Nanobody replacements at the surface of a LytR/AlgR family regulator

An aspartate projects from a loop of the target, a LytR/AlgR family transcriptional regulator from Eubacteriales, and offers a binder both its carboxylate and its backbone. A strand leucine lies nearby, and the site continues across neighbouring loops to a helix near the end of the chain. The structures described here are models, and every gain, loss or tie is a computational estimate rather than a measurement.

The target sequence, possibly one domain of the protein, is MKLICREGDVNLTKDNFVYAESELHYVSIWVLENDALQKYSLRITLDGLEKQITVSDIWRIHKSFLVNATYVKAIRRYGVNLTTGNILSVSRAKYNAIQQKYTEYNRKICK

The starting nanobody is QVQLQESGGGLVQPGGSLRLSCAASGTFASIYKLGWYRQAPGKERELVASIIATRYANYAESVEGRFTISRDNVKNTLYLQMNSLKPEDTAMYYCRDDSDGSWGQGTQVTVSS

The predicted pose of the binder on its target:
Amino acid sequence: MKLICREGDVNLTKDNFVYAESELHYVSIWVLENDALQKYSLRITLDGLEKQITVSDIWRIHKSFLVNATYVKAIRRYGVNLTTGNILSVSRAKYNAIQQKYTEYNRKICK
Amino acid sequence: QVQLQESGGGLVQPGGSLRLSCAASGTFASIYKLGWYRQAPGKERELVASIIATRYANYAESVEGRFTISRDNVKNTLYLQMNSLKPEDTAMYYCRDDSDGSWGQGTQVTVSS
Repeated sequence: MKLICREGDVNLTKDNFVYAESELHYVSIWVLENDALQKYSLRITLDGLEKQITVSDIWRIHKSFLVNATYVKAIRRYGVNLTTGNILSVSRAKYNAIQQKYTEYNRKICK
Repeated sequence: QVQLQESGGGLVQPGGSLRLSCAASGTFASIYKLGWYRQAPGKERELVASIIATRYANYAESVEGRFTISRDNVKNTLYLQMNSLKPEDTAMYYCRDDSDGSWGQGTQVTVSS
């Protein structure tokens, strides 16, 4: 999936997309490149980005965050811990549903 | 077609160490996420450790601080260094390419006096 961003073009894959964060006028997309997170900015809504991303298990954990499930390390009451070290807010209303998705995701991997 | 082969298992006393290896028949450069899993008799298979790219490792709570996952993309090999081994670590250990879901055939680790 190719995106034309402020910082340049990026090809999103099921592996390199880590998370997206809504800002005031744009969305920041965090992509893993060469063992480091790189930021790419798009003038789009997070809802619009969520509808376009088809590359992997994408979870909307907060009105401001989309996360790729493969990078989730732990689901805690007040945040989703990523393997990259980031901690993202999870909406209180979404917590139970996201915990269930995480449990099911992990169970499917081990089968 | 990438095939995975584990080695390095064996019988070890409690407190001992083992290093598991997982060799791939293809190139690791296309394998973004790799993991070690284990299955004890009568139990479900469980994650032990995973690594994304070369640096982002995650560990099961039961092994954190004792086990270290690493990968060498030049040698196309995944490693699991297991220290301070306990009887509860006794299991068949499998490596997995988490990108395509491929499993190795496993290597037995037995921790017993």

Numbering runs sequentially along each chain and follows no antibody scheme. Initially, the binder's CDR2 lies across target L32, D35, Y71 and T83, while CDR1 meets target D15, L32 and T70. CDR3 reaches target K14 and I109, and the framework covers target I109 and C110. All replacements are in the binder, and each mutant is made from and compared with the current lead, at first the starting nanobody.

With A53→F in CDR2, predicted binding is essentially unchanged. The alanine only grazes target L32 and D35, whereas the phenyl ring rests against both, and hydrogen bonds appear at the target's C-terminal end. However, binder Y32 loses its packing with target L32, and binder T54 its backbone bond to target D35, so gains and losses may cancel.

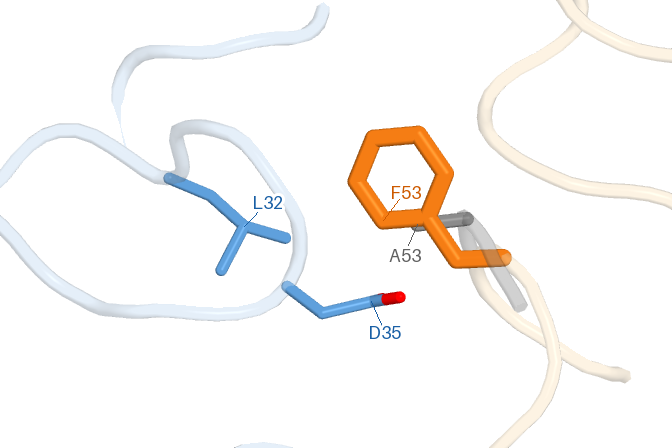
A53→F beside target L32 and D35, with the old side chain gray, the new one orange and target residues blue. Here and below, any dashes link polar atoms that lie close in one sampled model; the text counts only contacts that most of the models share.

Y32→F + D100→E is predicted to be neutral. In CDR1, the phenylalanine keeps the tyrosine's contacts with target D15 and L32 and adds Y71, but gives up a hydrogen bond to the target L32 backbone. That bond appears dispensable here. Neither acid at CDR3 position 100 engages the target consistently.

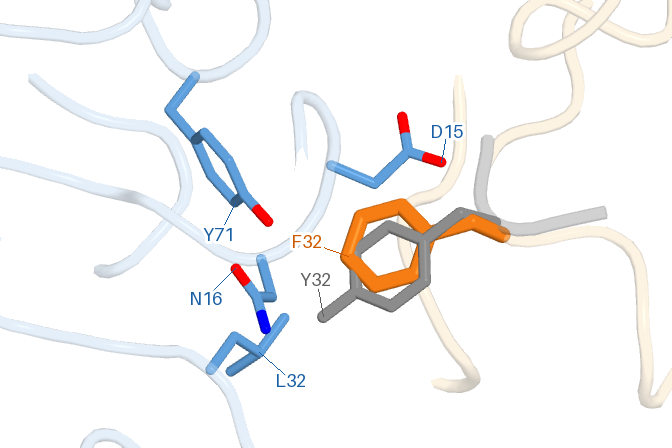
Y32→F with target D15, N16, L32 and Y71.

For Y32→L + I52→S, predicted affinity is far lower. No reliable complex emerges, so the new contacts are unknown. The pair removes the CDR1 ring and the CDR2 isoleucine that leans on target Y71. Serine would cover that aromatic surface poorly, but either replacement could be responsible.

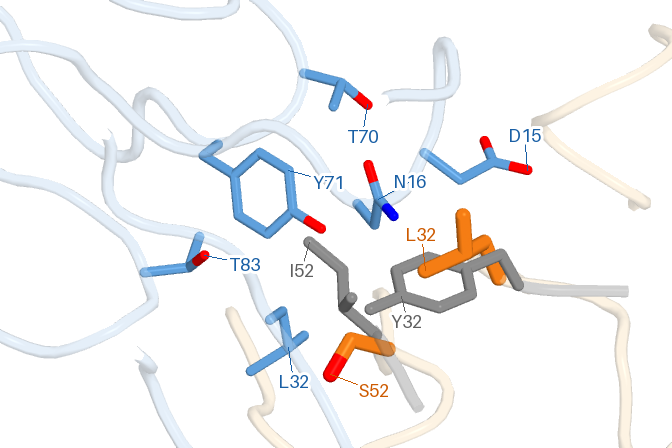
Y32→L + I52→S laid onto the earlier pose, near target D15, L32 and Y71.

Y32→K makes the modelled interaction stronger, and this mutant becomes the current lead. The lysine merely brushes target D15 and abandons target L32, while the adjacent binder I31 now settles against target D15, N16 and L32. Removing the ring may let the isoleucine take over this patch. A positive charge could also suit the nearby aspartate, although no salt bridge appears.

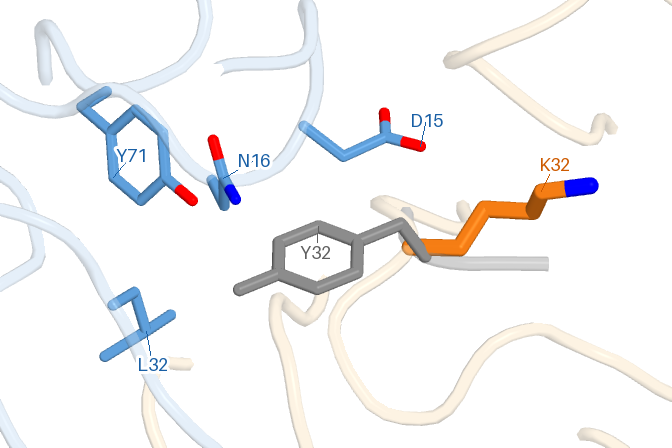
Y32→K with target D15, N16, L32 and Y71.

Computed binding goes down sharply with K33→Q + R96→G, and the model cannot place the nanobody with confidence. K33 in CDR1 normally lies against target T70 and bonds to its backbone, while R96 in CDR3 rests on target I109. Losing both long, basic side chains plausibly weakens the hold on the target's helices.

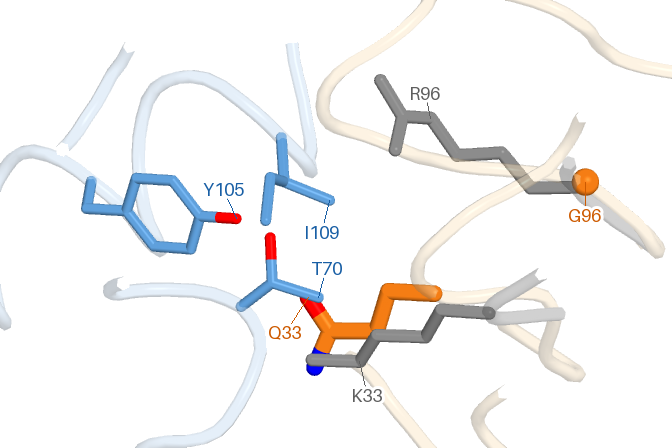
K33→Q + R96→G laid onto the earlier pose, near target T70, Y105 and I109.

K33→R + R96→M is predicted to be strongly deleterious. The arginine bonds to target Y105 instead of T70, the methionine scarcely reaches target I109, and binder I31 loses its contacts with target D15, N16 and L32. Keeping a charge at 33 and a long chain at 96 is apparently insufficient, though their separate effects are unresolved.

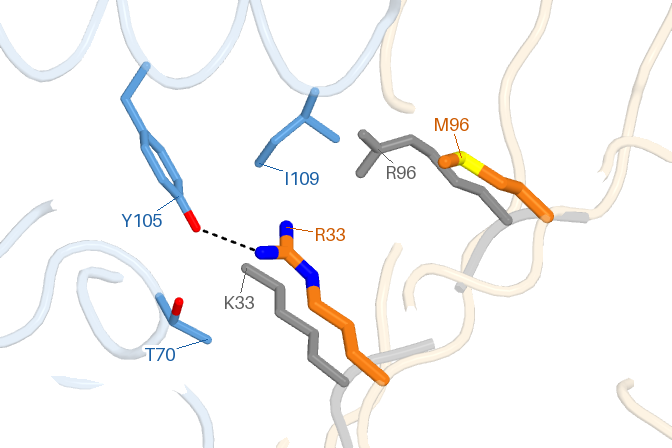
K33→R + R96→M with target T70, Y105 and I109.

With I31→F + S99→Y, predicted binding is reduced. The CDR1 isoleucine fits among target D15, N16, L32 and N34, whereas the phenylalanine retains only D15. In CDR3, the tyrosine keeps the serine's hydrogen bond to target D15 but trades a backbone bond to target K14 for packing. Either ring may be too bulky for its place.

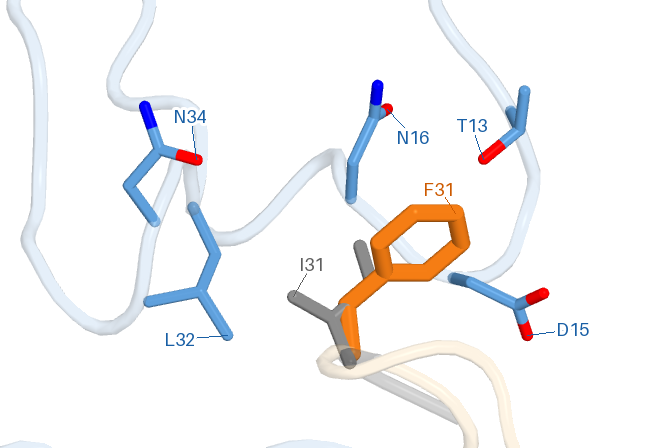
I31→F with target D15, N16, L32 and N34.

The modelled interaction gets weaker with T54→S + Y56→F, both in CDR2. Serine preserves the threonine's hydrogen bonds to target D35. Phenylalanine still sits against target L32, D35, T83 and T84, but lacks the tyrosine's bond to the D35 backbone. The missing hydroxyl or the missing threonine methyl could matter, and this mutant cannot distinguish them.

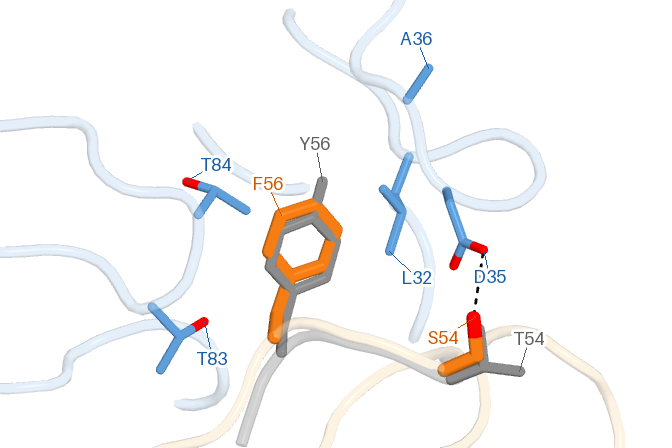
T54→S + Y56→F, seen at position 56 with target L32, D35, T83 and T84.

I31→D leaves predicted affinity much lower. The aspartate makes only glancing contact with target D15 and N16, and none with L32 or N34. It removes a hydrophobic partner for the target leucine and brings a negative charge near target D15, both likely penalties. Together with the phenylalanine mutant, this suggests a preference for an aliphatic side chain.

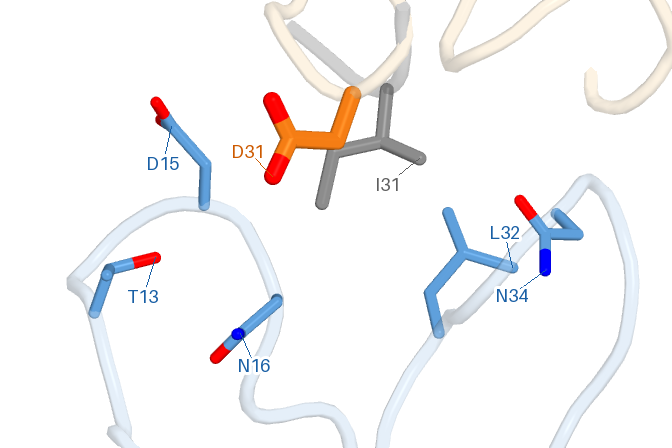
I31→D with target D15, N16, L32 and N34.

After Y56→V, computed binding goes down steeply. The tyrosine spans target L32, D35, T83 and T84, but valine reaches only T83. Elsewhere, binder I31 parts from target L32 and framework Y37 from target I109. Hydrophobicity alone seems inadequate at 56, where a broad ring can bridge separate stretches of the target chain.

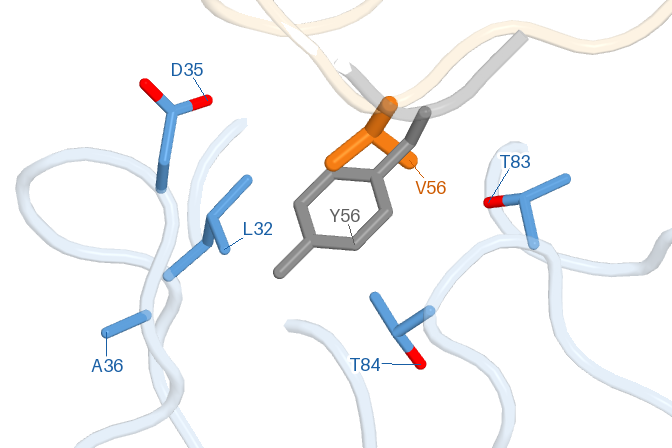
Y56→V with target L32, D35, T83 and T84.

Predicted binding is reduced by T54→L + D98→N. Leucine keeps the backbone bond to target D35 but has no polar group to replace the threonine's side-chain bond. In CDR3, asparagine loses the aspartate's marginal contact with target I109, and binder I31 also comes away from its patch. A nonpolar group beside the target carboxylate is a plausible cause, but is not tested alone.

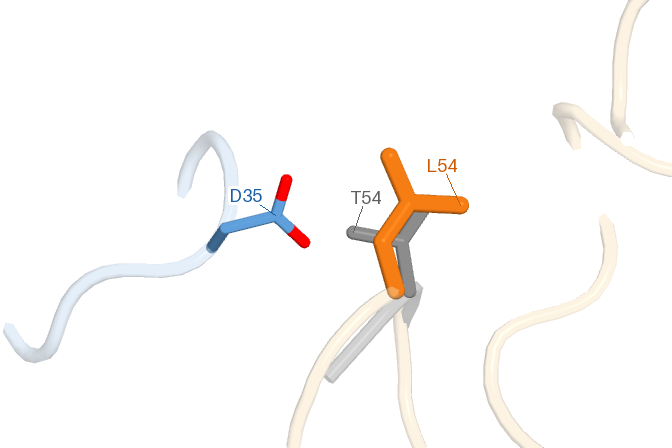
T54→L beside target D35.

Y56→F + R96→K is predicted to be beneficial, and the pair is carried into the current lead. The ring at 56 keeps its packing despite losing the hydrogen bond. Where arginine rested on target I109, lysine bonds to that residue's backbone, and framework R45 and W103 gain bonds to the backbones of target C110 and K111. An amino group suits the free carbonyls expected near a helix end. Because Y56→F also occurs in a mutant with reduced predicted binding, the lysine is an attractive explanation, though neither replacement is isolated.

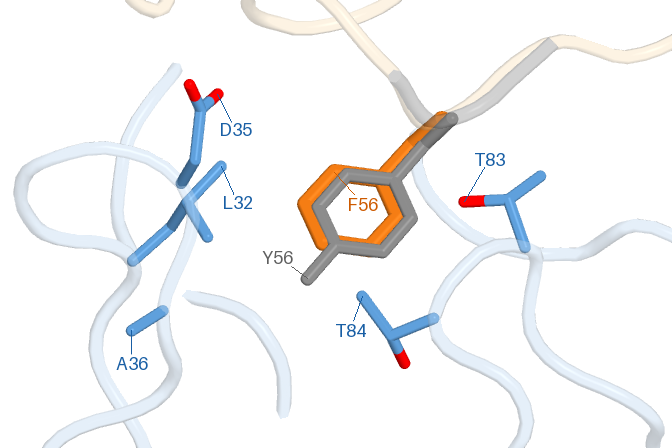
Y56→F with target L32, D35, T83 and T84.

Predicted affinity is higher with K32→H + A53→G, which becomes the current lead. Histidine, like lysine, only skims target D15. Glycine stays in faint contact with target D35 and gives up the alanine's slight contact with target L32. The contacts do not explain the gain. Glycine might ease the CDR2 turn, but that is conjecture.

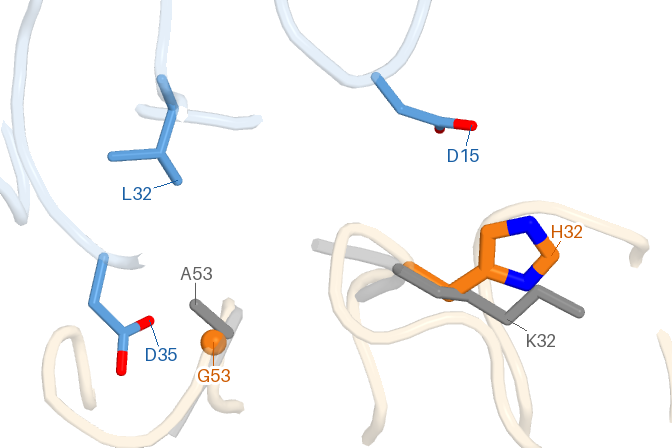
K32→H + A53→G with target D15, L32 and D35.

T54→R + A57→T leaves predicted binding about the same. Arginine keeps the backbone bond to target D35 and replaces the side-chain hydrogen bond with a salt bridge. Position 57, also in CDR2, remains peripheral to target T83. Meanwhile, binder R55 loses its packing with target D35, and binder N58 with target T83.

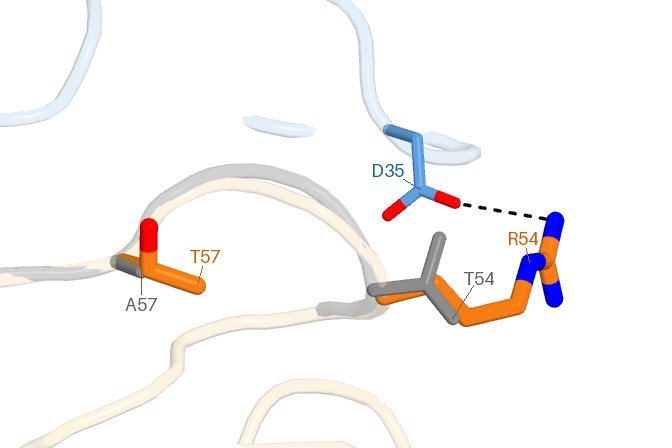
T54→R + A57→T, with target D35 shown.

On its own, T54→R is predicted to be neutral. The salt bridge to target D35 forms again, this time without the neighbouring losses, so those losses cannot be the whole reason for the previous tie. The cost of desolvating and ordering an arginine may offset its advantage over threonine.

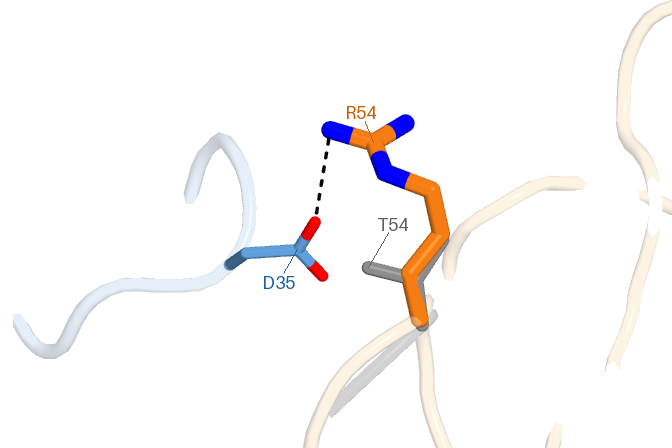
T54→R beside target D35.

Computed binding holds steady with R55→K in CDR2. Both side chains lie along target D35 and bond to its backbone. A long chain ending in a positively charged donor seems to serve, with no special need for a guanidinium group.

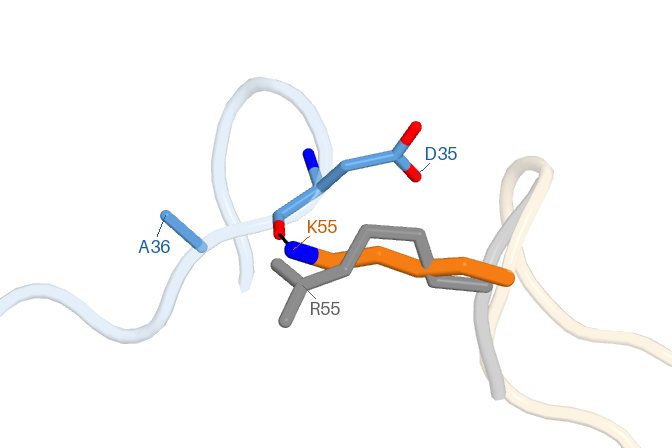
R55→K with target D35 and A36.

For N58→Y, the modelled interaction hardly changes. The asparagine at this edge of CDR2 touches target K73 and T83, and the tyrosine keeps only K73. The larger side chain finds no new partner, which suggests a tolerant position with little to gain from bulk.

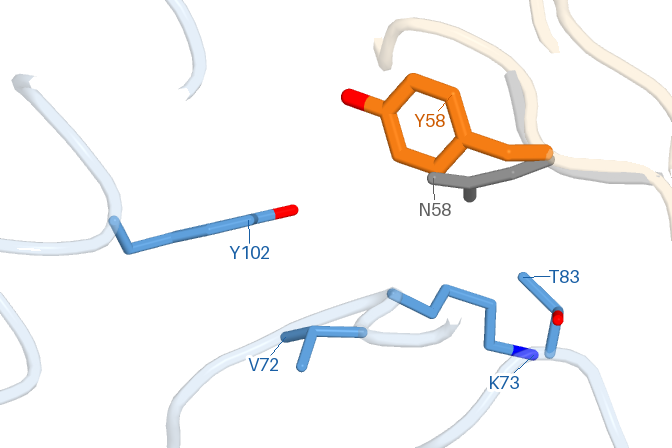
N58→Y with target V72, K73, T83 and Y102.

H32→F makes the modelled interaction weaker. The phenylalanine presses against target D15 and L32 much more closely than histidine, but binder I31 loses target D15, N16 and L32. This reverses the exchange seen with Y32→K, and fits the earlier tie in which phenylalanine replaced tyrosine. A six-membered ring at 32 appears to compete with I31 for this surface.

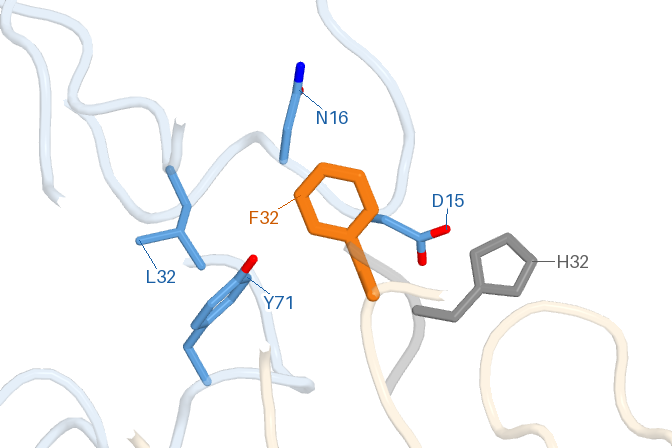
H32→F with target D15, N16, L32 and Y71.

The best design overall carries Y32→H + A53→G + Y56→F + R96→K. Its predicted affinity is far higher than that of the starting nanobody, and its interface is modelled with confidence.

Its sequence is QVQLQESGGGLVQPGGSLRLSCAASGTFASIHKLGWYRQAPGKERELVASIIGTRFANYAESVEGRFTISRDNVKNTLYLQMNSLKPEDTAMYYCKDDSDGSWGQGTQVTVSS

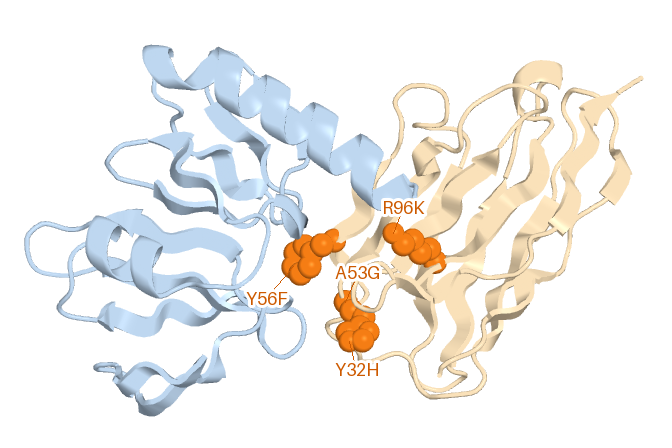
The final complex, with the target pale blue, the binder pale orange and side chains that differ from the start as orange spheres.

The predictions favor a binder with isoleucine at 31 against target D15, N16 and L32, and a polar neighbour at 32, histidine or lysine, that leaves it room. Position 56 needs an aromatic ring spanning target L32, D35, T83 and T84. Around target D35, threonine or arginine serves at 54 and either arginine or lysine at 55, with glycine at 53 in the best combination. Paired replacements give less certain support to binder K33 at target T70, I52 at target Y71, S99 at target K14 and D15, and K96 at target I109, beside the framework contacts of Y37, R45 and W103 with the target's C-terminal end.

The models argue against an acid at 31, phenylalanine at 32 and valine at 56, and more tentatively against a ring at 31, leucine at 54 or loss of the basic pair at 33 and 96. Extra bulk at 53 or 58 and a salt bridge from 54 bring no predicted gain, so a new contact is best judged alongside whatever it displaces.